Q: What is the target, and where does the binder sit on it?

A: It is an enamine/imine deaminase from Bacteroidota, possibly just one domain of the protein. The site spans two helical stretches and nearby loops, and the binder is a 77-residue minibinder.

Q: Here is the target sequence: MKRILFSLSALCLGCLIFSQNKNQNKIMDQTNKTSVTNKNPKTLFDPTPFAFSHATSAEGKGQYVFISGQSGGEDLKHSLSEDFRTQVKYSLKNLETVLAEYGAGVAEVLKITILIVDHDQEKLKIWTEEMHNTWKKNTFPASTLIPVPKLALDHMLIEVDAIAFIKK

And here is the starting binder: NQEAKDRLRRILEEADKRGLMDAEKLEKLRQVGEFAIEQGLQLDLFKLIMNIFAKVAGLPEDKQAQFKEVVEEAAAQ

The predicted pose of the binder on its target:
């Protein structure tokens, strides 16, 4: 029974010292306790139909990636469609391109900030649709959407920045 | 307004009648719908939010499609 309780000890053939097993388990526990969570308190409205979470958190060993705002630029010359949905699709595609440089996808994004020129409910609908098309597992980043009068370039209609966390 | 509240009521009643959602899901749908009405969401956005709820609530795709019909029928009335 002590032998089986020290089955942690059976995993460690060394001095079967509880201290050694505890230290090894603590190191493995810290490694295995790297976690990312999404929290939506039940006392707040449900944000998941709007493709965001009230909070995300990351704990443990990993890499934070701070991603500059991504426009709807389509190519190396930064061609921009006049169509808002098209700029949204490209901004999310460009975000995915940056994430891929780190071996990551949108599931690793913890927080986004969305800047939309002259935001209205039609643009909210379009944004929400494209978020659900891109985040296919129904787990969403924390999010702030900010209506703005202008972005860095006159034809930009949207800009999306992101913070991601990649477990190690 | 009362038309929007009546629309939500019809959606809830028909979804229940067709067995698309259990009682827990129906209560969550009611809360989402009441939020959308209180915030004055326009009809197209309201319909989107209703249909997305069915997806994020985990309805099978055939029930999502039936629910979409329920939403469209209620919006047409």
């Amino acid at each position: 029974m002590k032998r089986i309780l020290f089955s942690l000890s059976a995993l460690c053939l060394g001095c079967l010292i509880f201290s050694q097993n505890k230290n090894q388990n603590k190191i493995m526990d810290q490694t295995n306790k790297t976690s990312v969570t999404n929290k939506n308190p039940k006392t707040l409205f449900d944000p998941t139909p709007f493709a965001f979470s009230h909070a995300t958190s990351a704990e443990g060993k990993g890499q934070y990636v701070f991603i500059s705002g991504q426009s709807g630029g389509e190519d190396l010359k930064h061609s921009l469609s006049e169509d808002f949905r098209t700029q949204v699709k490209y901004s999310l595609k460009n975000l995915e391109t940056v994430l891929a440089e780190y071996g990551a996808g949108v599931a690793e994004v913890l927080k986004i900030t969305i800047l939309i020129v002259d935001h209205d409910q039609e643009k909210l609908k379009i944004w929400t649709e494209e978020m659900h098309n891109t985040w296919k597992k129904n787990t969403f980043p924390a999010s702030t959407l900010i209506p703005v009068p202008k972005l860095a370039l006159d034809h930009m209609l949207i800009e999306v920045d992101a913070i991601a966390f990649i477990k190690k | 307004n009362q038309e929007a509240k009546d629309r939500l009521r019809r959606i809830l009643e028909e979804a229940d009648k067709r067995g698309l959602m259990d009682a827990e899901k129906l209560e969550k749908l009611r809360q989402v719908g009441e939020f959308a009405i209180e915030q004055g969401l326009q009809l197209d956005l309201f319909k989107l939010i209703m249909n997305i709820f069915a997806k994020v609530a985990g309805l099978p795709e055939d029930k999502q499609a039936q629910f979409k019909e329920v939403v469209e029928e209620a919006a047409a009335q």

How do they meet?

A: All structures and outcomes here are computed predictions, untested by experiment. The binder's V32 and F35 in helix 2, L41 in the following loop and I49 in helix 3 cover a nonpolar patch formed by target F45, P49 and F50. Binder G40 and Q42 make backbone hydrogen bonds to target Q121. Along helix 3, binder D44, L45, L48 and I52 follow the target from Q121 to H132, and binder V56 reaches target N138.

Q: How does the first candidate, D44F+I49L, fare?

A: It is predicted to weaken binding greatly. Binder D44 rests against target K125, and the phenylalanine extends to Q121 and E122 as well. Binder L49 touches target P49 and F50, just as isoleucine does. Losing a negative charge beside a lysine may hurt, as may the altered branching at 49, but the swaps cannot be judged separately.

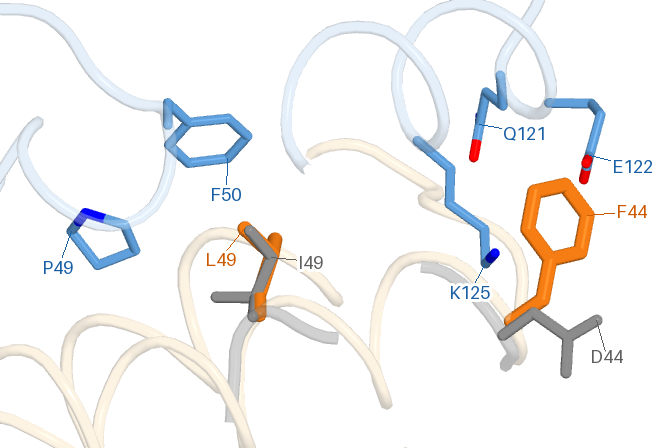
D44F+I49L near target P49, F50, Q121, E122 and K125, with old side chains gray, new ones orange and target residues blue. These views use one predicted model apiece and draw its polar contacts as dashes; only those that persist from model to model count as bonds in the text.

Q: What about F35H+L45M?

A: That comes out behind the starting design in the prediction. Binder H35 keeps the phenylalanine's contacts with target F45 and F50, while methionine at 45 trades target Q121 for T128. Binder L41 also loses target F50. A more polar ring may suit the aromatic patch less well, though either swap could be responsible.

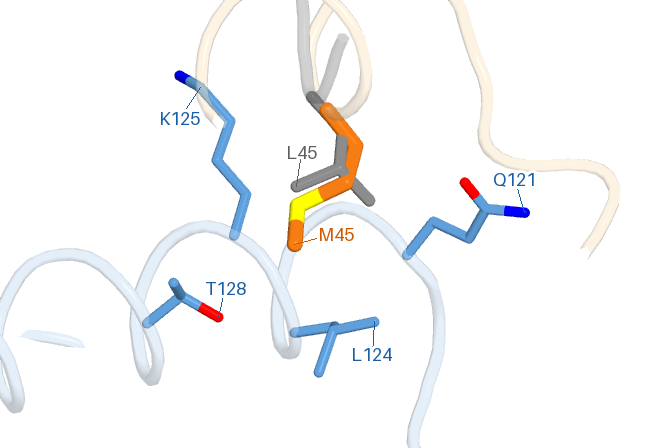
L45M beside target Q121, L124, K125 and T128.

Q: And L41I alone?

A: The modelled interaction gets weaker. Both side chains lie against target F50, so the contacts do not explain it. Branching closer to the backbone may fit this binder loop less comfortably.

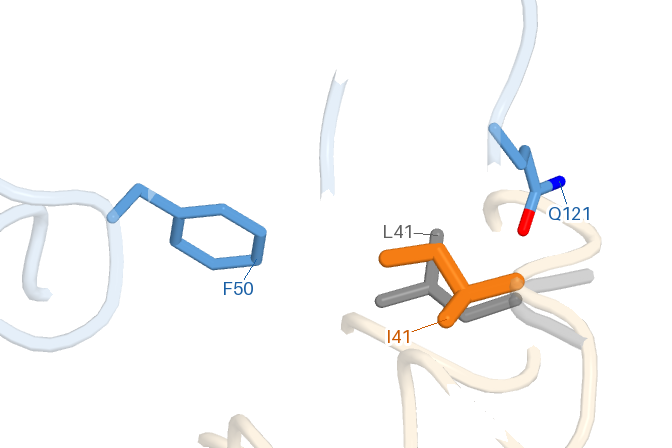
L41I with target F50 and Q121.

Q: What does F35Y+L45M do?

A: It is predicted to be damaging. Binder Y35 still meets target F45 and F50. The methionine keeps target L124 and K125 but exchanges Q121 for F50, and binder F53 picks up target P49. Both candidates containing L45M fall behind, which casts suspicion on it, but both also alter position 35.

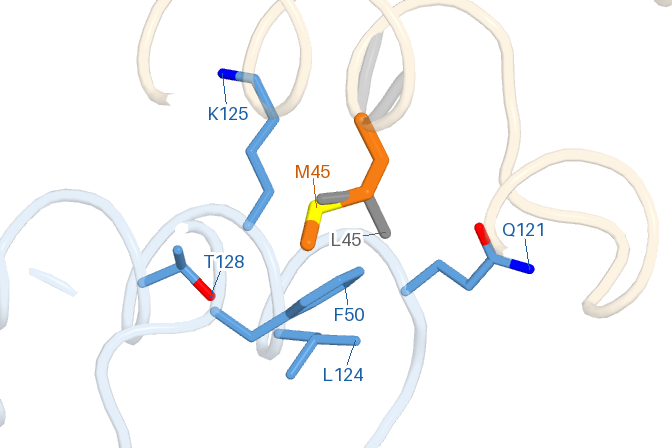
L45M among target F50, Q121, L124, K125 and T128.

Q: How about I49F?

A: Predicted binding is much weaker. The binder's isoleucine touches both P49 and F50 of the target, whereas phenylalanine keeps only F50, and binder L41 loses its hold on that same ring. The larger side chain probably crowds a closely fitted cluster.

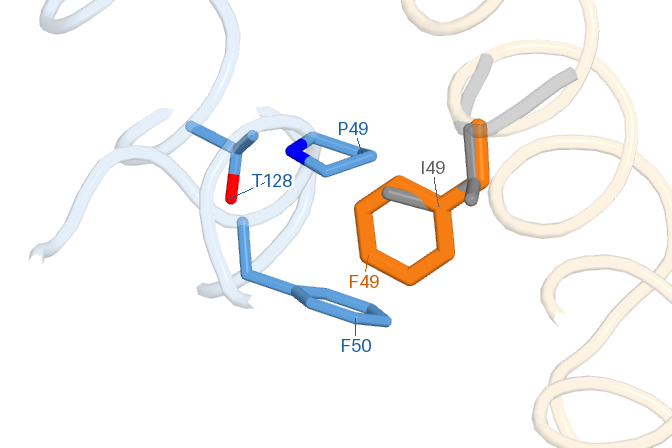
I49F next to target P49, F50 and T128.

Q: What happens with L41K?

A: It comes out far behind in the prediction. The lysine leaves target F50 and only grazes Q121. The backbone hydrogen bond from binder G40 to target Q121 disappears, as does the contact of binder L45 with target L124. This suggests that leucine both covers the aromatic ring and positions its neighbours, a job poorly suited to a flexible, charged side chain.

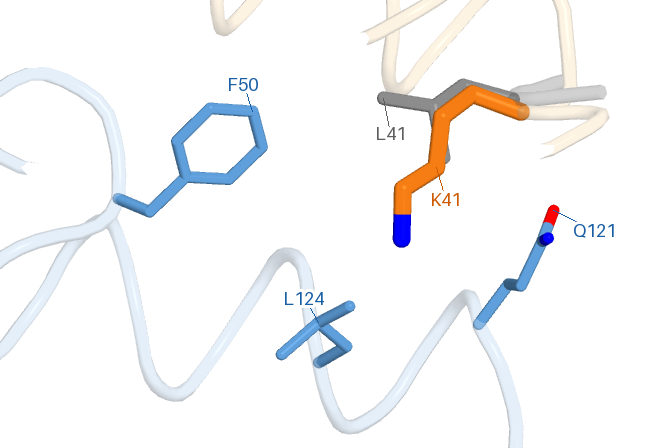
L41K with target F50, Q121 and L124.

Q: And L41G?

A: It is predicted to be severely damaging. With leucine the loop sits against target F50, but with glycine the binder cannot be placed reliably, so no new contacts can be described. Removing the side chain probably costs nonpolar surface and loosens the loop.

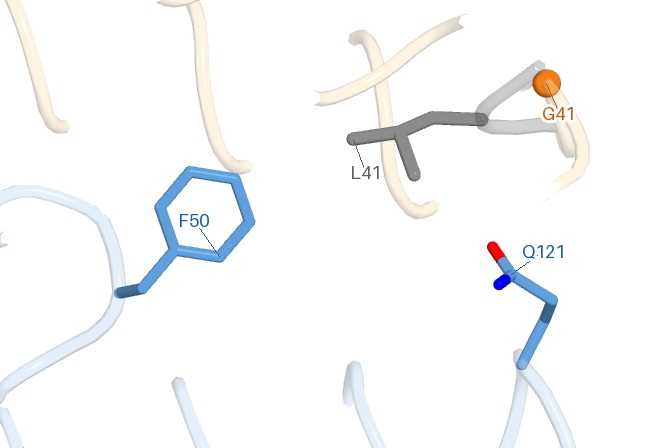
L41G near target F50 and Q121.

Q: What comes of L41D+I49E?

A: The modelled interaction gets far weaker, and again the binder's placement is uncertain. Binder L41 and I49 normally share target F50, with I49 also on target P49. Burying carboxylates against that patch would strip away their water without offering a countercharge, a plausible reason for the decline.

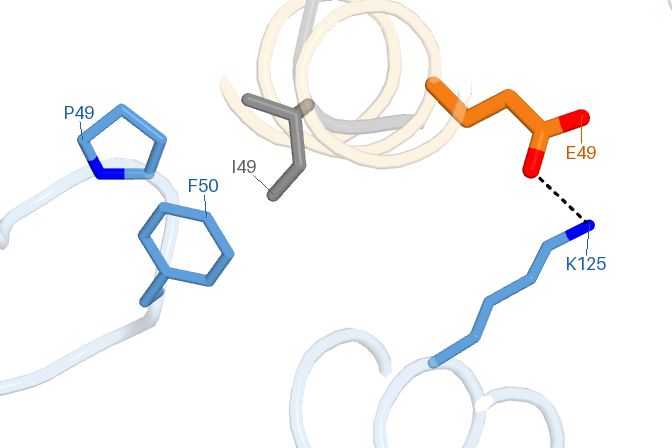
I49E with target P49, F50 and K125.

Q: Where does F35L+L48K land?

A: Far behind the running best in the prediction. Binder L35 retains target F45 and F50. Binder L48 spans target K125, T128 and E129, while lysine keeps only E129, forming a salt bridge. Binder F53 and V56 gain target P49, but binder L41 and D44 lose target F50 and K125, respectively. The new charge pair evidently does not offset the other effects of these swaps.

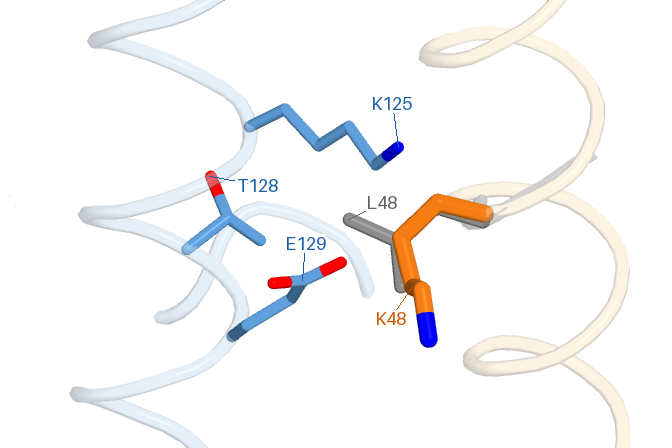
L48K facing target K125, T128 and E129.

Q: What about Q42E+L45H?

A: The pair is predicted to weaken binding. Binder E42 only brushes target Q121, without glutamine's backbone hydrogen bond, and binder H45 holds target L124 and K125 but lets go of Q121. Binder L41, D44 and L48 lose target F50, K125 and T128, respectively. The loop and adjoining helix seem to sit less snugly, through either swap or both.

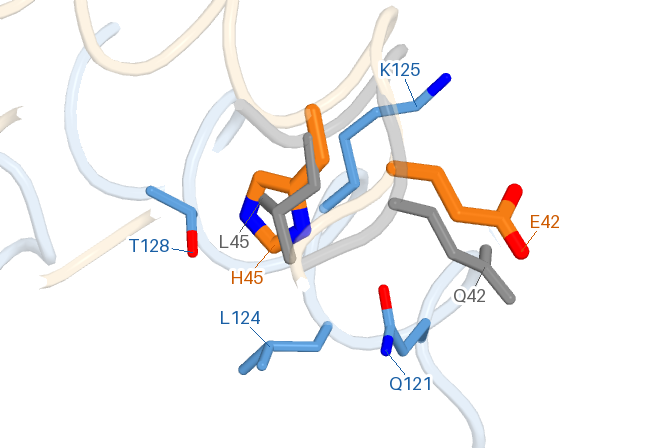
Q42E+L45H beside target Q121, L124, K125 and T128.

Q: How does V56I fare?

A: It is predicted to strengthen binding, and it replaces the starting design as the running best. Valine at this helix 3 position touches target N138, while isoleucine reaches target T48 and H132. Its extra carbon may help it bridge the site's two helical stretches. The gain comes even though binder D44 now lies near the similarly charged target E122.

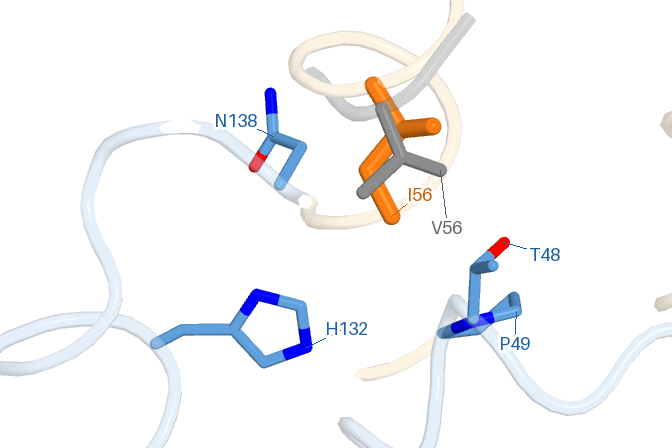
V56I among target T48, P49, H132 and N138.

Q: With V56I carried forward, what does F35W+L41Y do?

A: The modelled interaction gets weaker. Binder W35 stays on target F45 and F50, binder Y41 adds target L124 to F50, and binder V32 gains target F50. However, binder I56 loses target H132. The bigger rings may shift the binder enough to spoil the fit farther along.

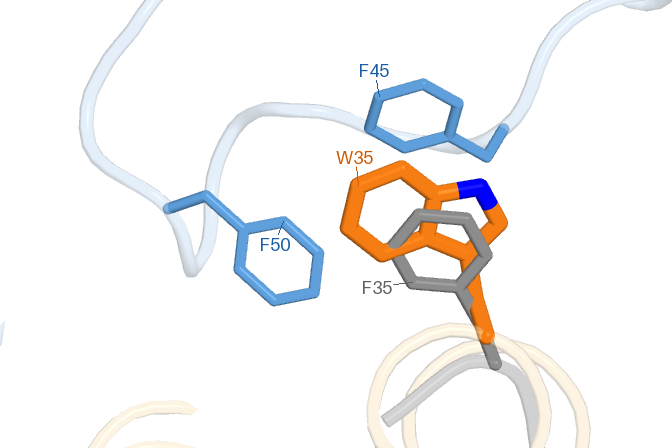
F35W against target F45 and F50.

Q: And F35L by itself?

A: It comes out behind in the prediction. Leucine touches target F45 and F50 as phenylalanine does, but binder I56 again parts from target H132. A flat ring probably fits those aromatic partners better. The drop is smaller than with F35L+L48K, hinting that the lysine adds harm, although the two candidates have different parents.

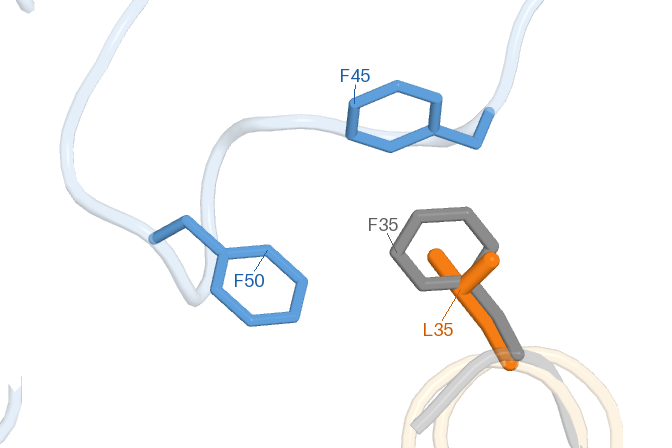
F35L against target F45 and F50.

Q: What is the result for Q42S+I56S?

A: It is predicted to be very damaging. Binder S42 preserves both the backbone hydrogen bond and the contact with target Q121. Binder S56 gives up target T48 and H132 for a hydrogen bond to target N138. That points to lost nonpolar bulk at 56, though Q42S cannot be cleared.

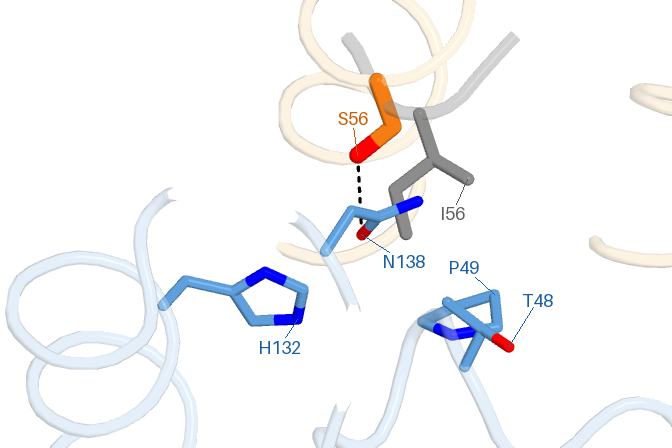
I56S with target T48, P49, H132 and N138.

Q: How about L48M+K55M?

A: Predicted binding weakens. Binder M48 touches target K125, T128 and E129, like leucine. Binder M55, also in helix 3, settles against target H132, which lysine only skims, and binder D44 is no longer close to target E122. These contacts look harmless or helpful, so they leave the result unexplained.

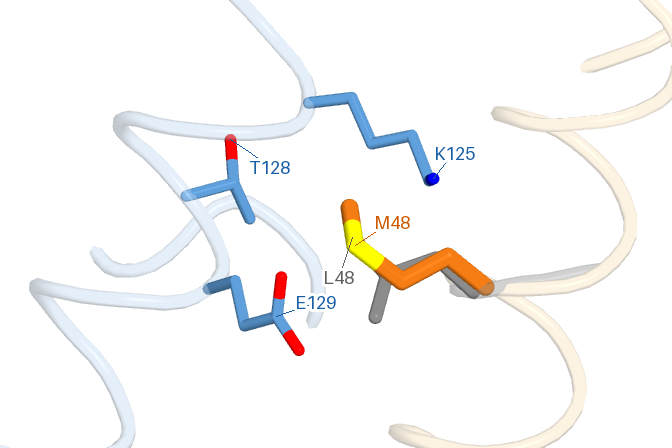
L48M facing target K125, T128 and E129.

Q: And I52A+P60D?

A: This candidate comes out ahead in the prediction and becomes the running best. Binder A52 keeps isoleucine's contacts with target P49 and H132, and binder I56 gains target P49 and N138. Binder position 60 lies in a loop, with no lasting target contact as either proline or aspartate. A smaller residue at 52 may let helix 3 settle closer, but P60D could contribute indirectly.

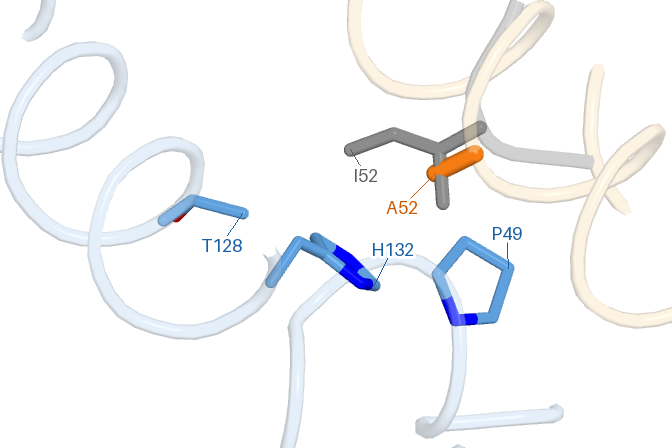
I52A near target P49, T128 and H132.

Q: Which design is best overall?

A: The one carrying I52A+V56I+P60D, which is far ahead of the start in the prediction and has a confidently modelled interface. Its sequence is: NQEAKDRLRRILEEADKRGLMDAEKLEKLRQVGEFAIEQGLQLDLFKLIMNAFAKIAGLDEDKQAQFKEVVEEAAAQ

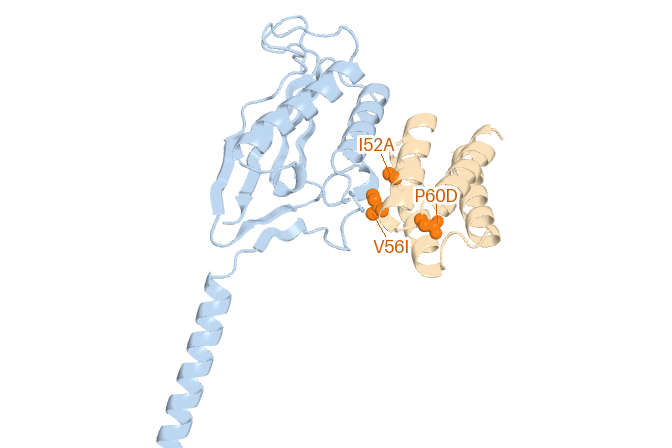
The final complex, with the target pale blue, the binder pale orange and the side chains changed by I52A+V56I+P60D as orange spheres.

Q: So what does this target want from a binder?

A: The predictions favor a closely fitted nonpolar cover for target F45, P49 and F50, supplied by binder V32, F35, L41 and I49. Shape matters, since even isoleucine at 41, leucine at 35 or phenylalanine at 49 falls behind.

Along the other helical stretch, they favor backbone hydrogen bonds from binder G40 and Q42 to target Q121, and leucines at binder 45 and 48 lying across target L124, K125, T128 and E129. Binder D44 forms a salt bridge with target K125 in the best design, despite target E122 nearby. Farther along helix 3, the preference is for isoleucine at 56, which ends up against target T48, P49 and N138, and a small alanine at 52, supported only together with P60D.

They disfavor charge or glycine at binder 41, and candidates that put larger rings on the nonpolar patch or trade nonpolar packing for a lone salt bridge or hydrogen bond.